User: How can a small protein grip an exposed strand edge where greasy patches lie among charged side chains? That is the problem at this site on bacterial KdsC, 3-deoxy-D-manno-octulosonate 8-phosphate phosphatase.

Target: MAIRSDIKLLALDIDGVMTDGGMYYTESGEEIKRFDTKDGRGIIHLQREGVQVAVLSSGFKSTLIAERCKTLGIEKYYVGTEPKLAILKQFCAELAIDLEQVAYIGDDINDREIIHAVGFSACPADAVGSIKPIVDVVLEKNGGYGCIREFIDEHLGYHF

Starting 64-residue minibinder: DIEVRRYPSHVGDPPFFYEIYVPPEVAARLFGVSPEDAHSRLLVATEEGRRAVEAWLRELEAAQ

The predicted pose of the binder on its target:
Amino acid sequence: MAIRSDIKLLALDIDGVMTDGGMYYTESGEEIKRFDTKDGRGIIHLQREGVQVAVLSSGFKSTLIAERCKTLGIEKYYVGTEPKLAILKQFCAELAIDLEQVAYIGDDINDREIIHAVGFSACPADAVGSIKPIVDVVLEKNGGYGCIREFIDEHLGYHF
Amino acid sequence: DIEVRRYPSHVGDPPFFYEIYVPPEVAARLFGVSPEDAHSRLLVATEEGRRAVEAWLRELEAAQ
């Protein structure tokens, strides 16, 4: 098991990574987003150790994504239609970080380009089957159920 | 225990958002996973949403 202590930025997809990919609504149509508590604590601790965290999503905008990111202290987040890799390169330039120092967790075919470009890649256990062969690590936890905390603890070497 | 926190919105409209901590046993029933995997926070953007979710969670809690 290789520990990548050289990682300076953890970039995360939202749907299927920070969440289980489900869309949840009340009967009157209010959006609900579910996040894993252990993932949240792992993200906070990782940032306290000096590793930046960014969020990249290809979905439609949701105020709850911005609220989650702000609550966790994530300043670099993007939700929109621009290619994820282009946005990641902008974040890297702003942070003075090379792509080789970036870890990425993604779960679906739109993540192939960014997975190939970063220095370290992973996917949750329930990721789309076509991306599992191309990541460096297939995680044991599912998206939205602790896969980010697993990654931080087991593959970046930050325990708390 | 079910806990509800209200925060000023970082985006300004609606003016608040709500974070609801769901105990593992309740979350496991709601999402169909083991309690070990059910460490959940639910976010909603409206008071109406907060009331609906909290009422639902308390019904699940009482029904066990």

Expert: It needs to pair with the backbone, cover the nonpolar patches and accommodate the charges. Here the binder's third strand runs along target residues Lys33 to Thr37, while an early loop reaches the target helix bearing Glu67. All structures and binding outcomes here are computed predictions, not measurements.

User: Each step is compared with the incumbent, the best design so far. Is R41Y with L43K something I'd regret ordering?

Expert: Probably; predicted binding gets worse. Both strand positions keep their backbone hydrogen bonds, and Tyr41 adds packing against target Thr37, but Lys43 loses leucine's contact with target Arg68. A positive charge near that arginine may be costly, though neither mutation is tested alone.

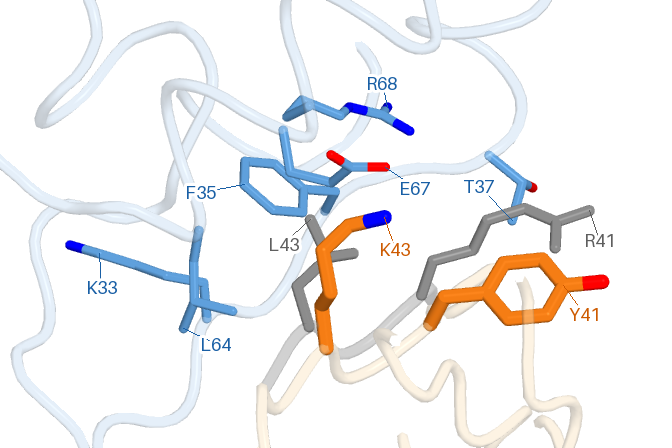
L43K and R41Y near target Phe35, Thr37 and Arg68, with old side chains gray, new ones orange and target residues blue. Only one of the repeated predictions is pictured each time, with dashes for its possible hydrogen bonds; the text counts only contacts that most of the models share.

User: Can you tell me whether H10W with G49K improves or worsens binding?

Expert: It greatly worsens predicted binding. The binder's loop residue His10 hydrogen-bonds to target Glu67 and rests against Lys70, while its helical Gly49 grazes target Thr26 and Glu30. The variant cannot be placed reliably, so crowding by either larger residue is only a guess.

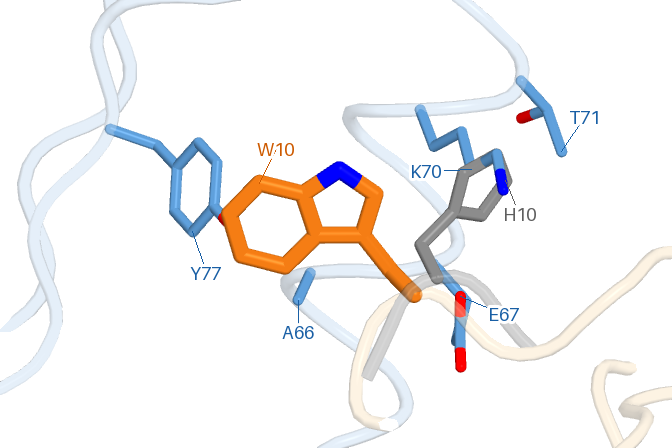
H10W beside target Glu67 and Lys70.

User: Tell me if S9F compromises binding.

Expert: Yes, predicted binding is severely compromised. Ser9, in the same binder loop, hydrogen-bonds to target Glu67, which a phenyl ring cannot do. With no dependable model of the variant complex, a preference for something small and polar remains an inference.

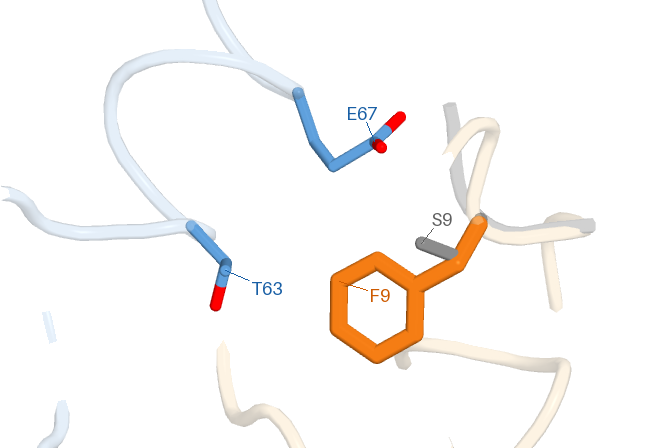
S9F beside target Thr63 and Glu67.

User: Does R41Q reduce the binder's affinity?

Expert: No, it raises predicted affinity greatly. Gln41 keeps the backbone bond to target Phe35, packs against Phe35 and Thr37, and hydrogen-bonds to Arg68. Binder Tyr21 also gains contact with target Thr37. Removing a positive charge beside target Arg68 plausibly relieves repulsion. This becomes the incumbent.

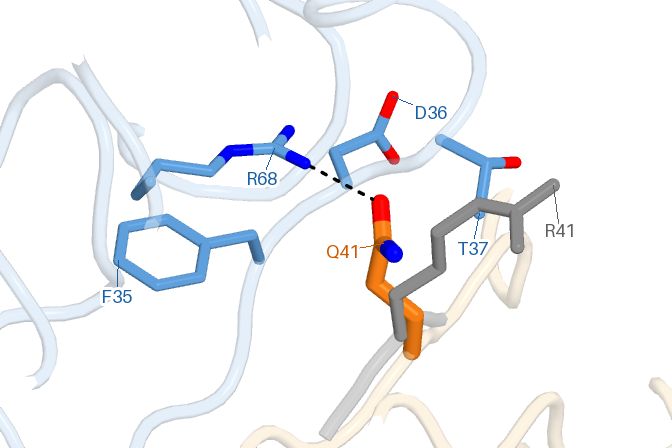
R41Q among target Phe35, Thr37 and Arg68.

User: Pick the word for binding with S40V and A52E: stronger or weaker?

Expert: Stronger, as modelled, so both carry forward. On the strand, Val40 loses serine's hydrogen bond to target Arg34 but still lies against it. In the binder's second helix, Glu52 keeps alanine's contact with target Thr26 and adds hydrogen bonds to Thr26 and Ser28. These may outweigh the losses, which include binder Asp37's salt bridge to target Lys141, but the credit cannot be divided.

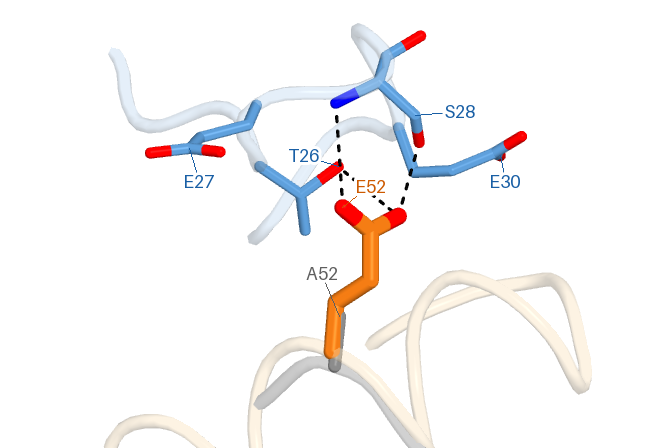
A52E beside target Thr26 and Ser28.

User: Determine whether binding rises after H10T.

Expert: No, predicted binding stays about flat, and the incumbent stands. Thr10 preserves the backbone and side-chain hydrogen bonds to target Glu67 but gives up packing against Lys70. New contacts, from binder Pro8 to target Lys70 and binder Phe17 to target Thr71, may compensate.

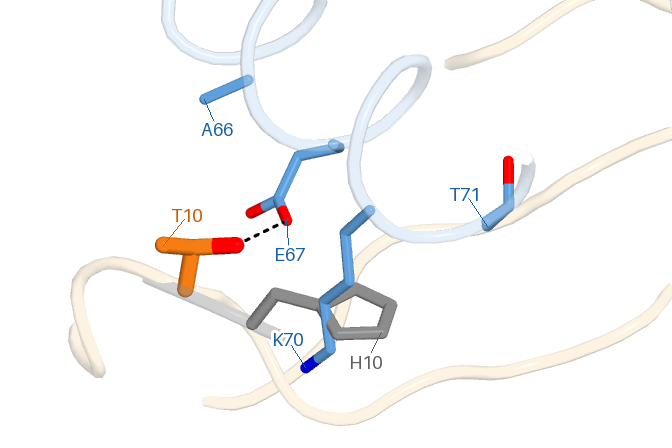
H10T near target Glu67, Lys70 and Thr71.

User: Would I regret ordering V33I with H39W?

Expert: Probably; computed binding gets worse. In the binder's loop, Ile33 still touches target Tyr145, and Trp39 retains histidine's backbone bond to target Thr37 and its packing against Lys38. Both residues are bulkier, but the unchanged contacts don't explain the decline.

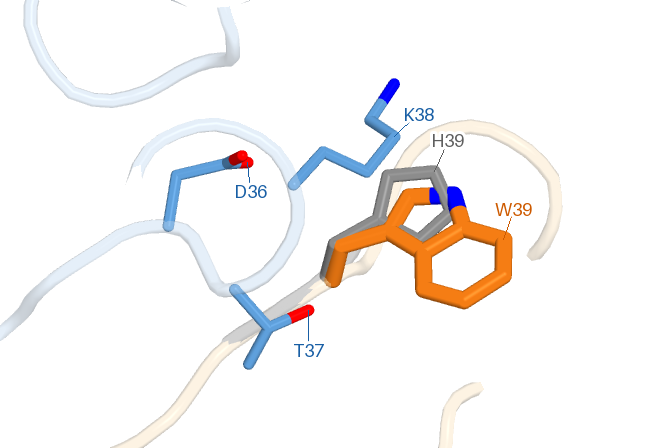
H39W beside target Thr37 and Lys38.

User: Does V11I improve or worsen binding?

Expert: Neither; it looks neutral in the prediction. This loop residue shifts its contact from target Thr63 to Ala66, apparently trading one small patch of helix for another. The incumbent keeps Val11.

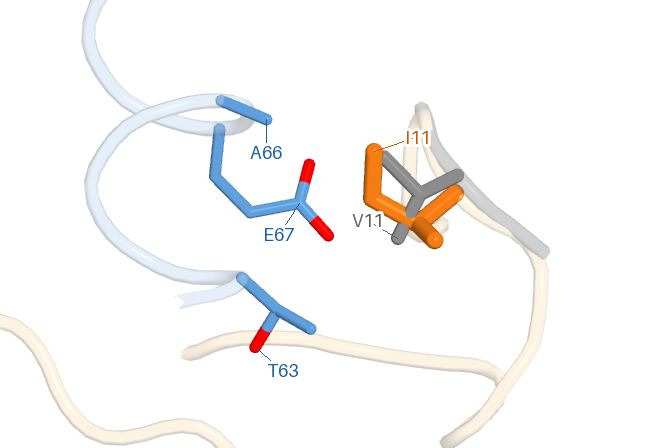
V11I near target Thr63 and Ala66.

User: Tell me if A45R with E52R compromises binding.

Expert: Yes, modelled binding is compromised. The binder's loop residue Ala45 touches only target Leu64, whereas Arg45 adds hydrogen bonds to target Thr63 and a salt bridge to Glu67. However, Arg52 loses the hydrogen bonds to target Thr26 and the Ser28 backbone. Binder Leu43 also leaves target Leu64, and binder Thr46 leaves target Glu30. The new contacts seem not to repay the disruption, whichever mutation causes it.

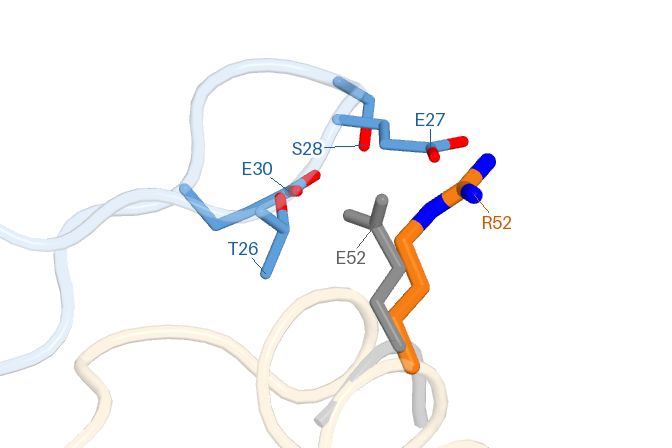
E52R beside target Thr26, Ser28 and Glu30.

User: Does E48L reduce affinity?

Expert: No, predicted affinity is essentially unchanged. Glu48, on the binder's second helix, sits near the similarly charged target Glu30, and leucine replaces that pairing with packing. Perhaps water already screens the repulsion, leaving little to gain. Glu48 stays.

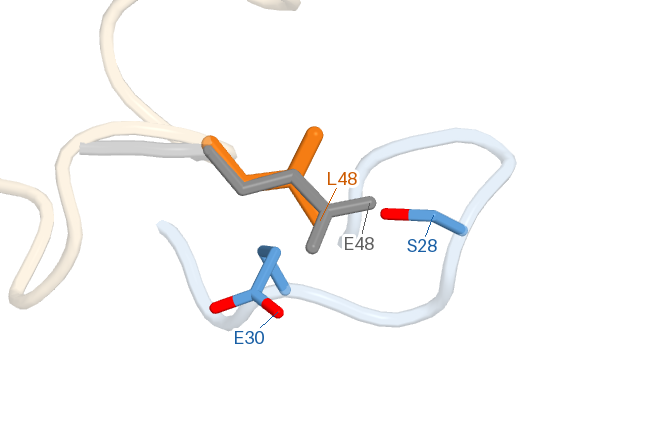
E48L near target Ser28 and Glu30.

User: Stronger or weaker: which describes binding with E19P and F31W?

Expert: Much weaker, by prediction, with no trustworthy bound arrangement. In the incumbent, Glu19 on the second strand only brushes target Thr71, while Phe31 on the first helix lies against target Tyr24 and Arg34. Proline could disrupt the strand, since it lacks a backbone NH, or tryptophan could be too large.

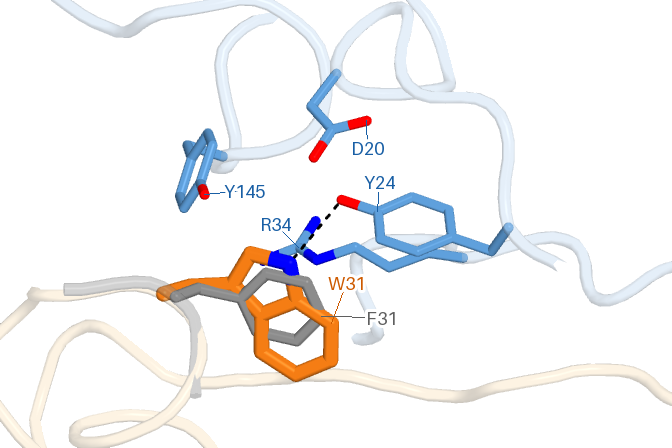
F31W among target Tyr24, Arg34 and Tyr145.

User: Determine whether binding rises after F31L.

Expert: No, predicted binding falls. Leu31 keeps target Arg34 but exchanges Tyr24 for Tyr145. Binder Val33 loses target Tyr145, and binder Gln41 loses its packing against target Phe35 and Thr37. Phenylalanine's flat ring seems to suit this patch and may help seat the neighboring interface.

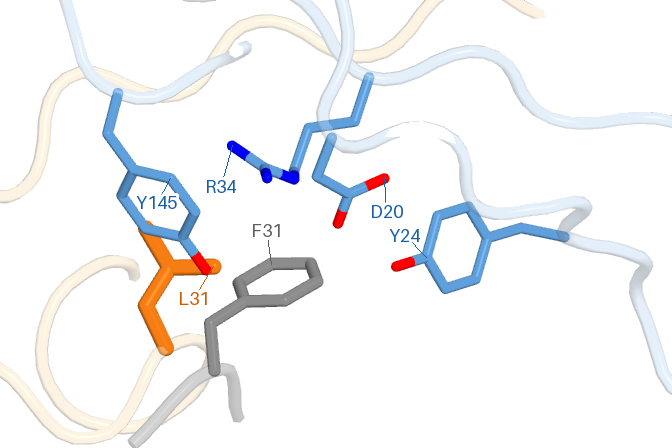
F31L among target Tyr24, Arg34 and Tyr145.

User: Is Q41V with A63Q an order I'd regret?

Expert: No, it improves predicted binding and becomes the incumbent. Val41 gives up the hydrogen bond to target Arg68 but retains the backbone pairing and the packing against target Phe35 and Thr37. Valine's branched side chain favors strands, which may help. Binder position 63, in the second helix, makes no lasting target contact before or after, although its contribution cannot be excluded.

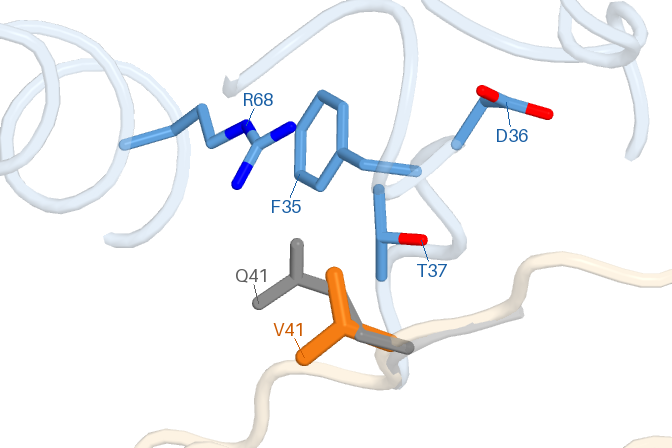
Q41V among target Phe35, Thr37 and Arg68.

User: Can you tell me whether L43T with A45E improves or worsens binding?

Expert: It worsens modelled binding. Thr43 still pairs with target Lys33 and touches Phe35, but no longer reaches Leu64 or Arg68. Glu45 stays against target Leu64 and adds hydrogen bonds to Glu30 and Thr63. These polar gains may not replace leucine's nonpolar coverage, though either mutation could be responsible.

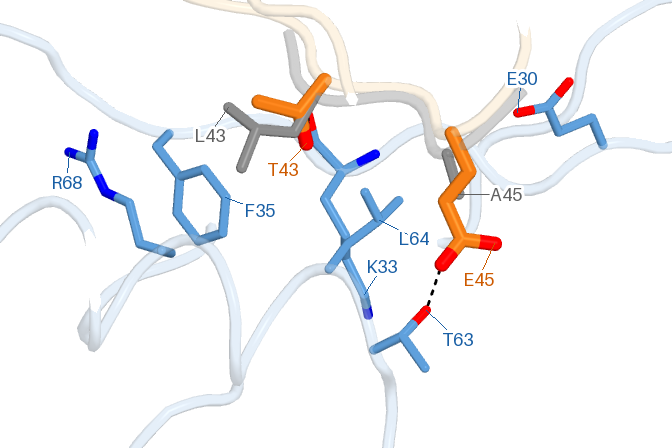
L43T and A45E near target Lys33, Phe35, Thr63 and Leu64.

User: Tell me if H10Y compromises binding.

Expert: No, predicted binding is intact, at about the same level. Tyr10 keeps the backbone bond to target Glu67 and the contact with Lys70, replacing histidine's side-chain hydrogen bond with packing against Glu67. That looks like an even trade, and His10 stays.

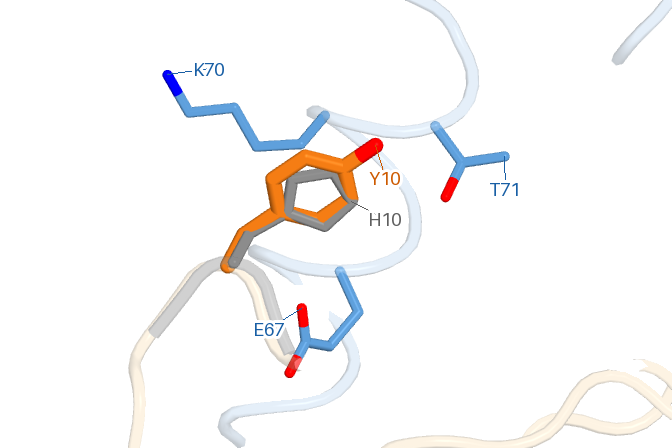
H10Y beside target Glu67 and Lys70.

User: Does D37E reduce affinity?

Expert: No, it leaves computed affinity about where it is. Either acid in this binder loop only skims target Tyr145, so the extra length apparently finds nothing useful. The incumbent stands.

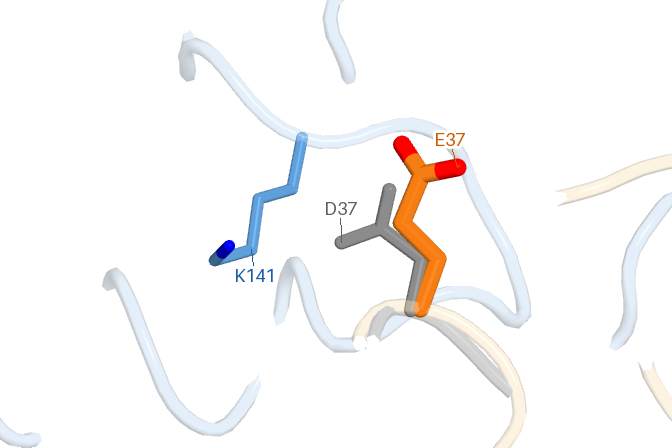
D37E shown with target Lys141.

User: Which design comes out best overall?

Expert: The one carrying S40V, R41V, A52E and A63Q, which is predicted to bind far better than the start and has a confidently modelled interface.

Its sequence: DIEVRRYPSHVGDPPFFYEIYVPPEVAARLFGVSPEDAHVVLLVATEEGRREVEAWLRELEAQQ

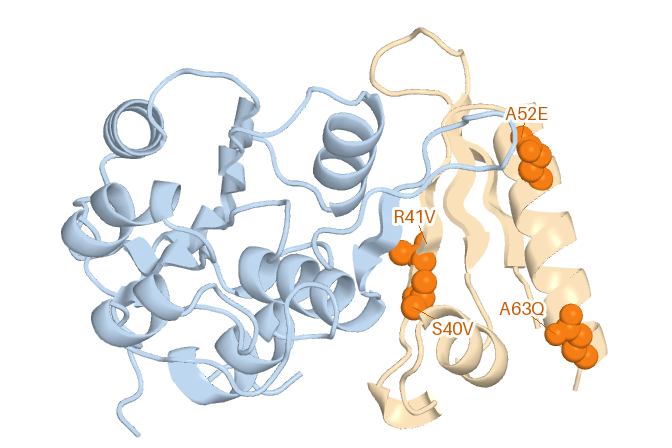
The whole final complex, with the target pale blue, the binder pale orange and side chains that differ from the start as orange spheres.

User: What does this target want from a binder?

Expert: The predictions favor a nonpolar strand at binder positions 40 to 44, paired with the backbone of target Lys33 and Phe35. The clearest lesson is binder position 41, near target Arg68, where uncharged glutamine far outperforms arginine and the best design has valine. Binder Leu43 covers target Phe35, Leu64 and Arg68, and both variants with a polar replacement fare worse, though each carries another mutation.

Around that strand, they favor binder Phe31 against target Tyr24 and Arg34, a small polar Ser9 facing target Glu67, and probably a hydrogen-bond acceptor such as Glu52 facing target Thr26 and Ser28. Binder position 10 accepts histidine, threonine or tyrosine, all of which keep its backbone bond, and positions 11, 37 and 48 tolerate the mutations tried.

The predictions argue against phenylalanine at binder position 9, leucine at 31 and positive charge near target Arg68. Paired mutations also suggest caution with tryptophan at the interface and proline within a strand. Extra hydrogen bonds offer no assurance of better predicted binding when existing packing is lost.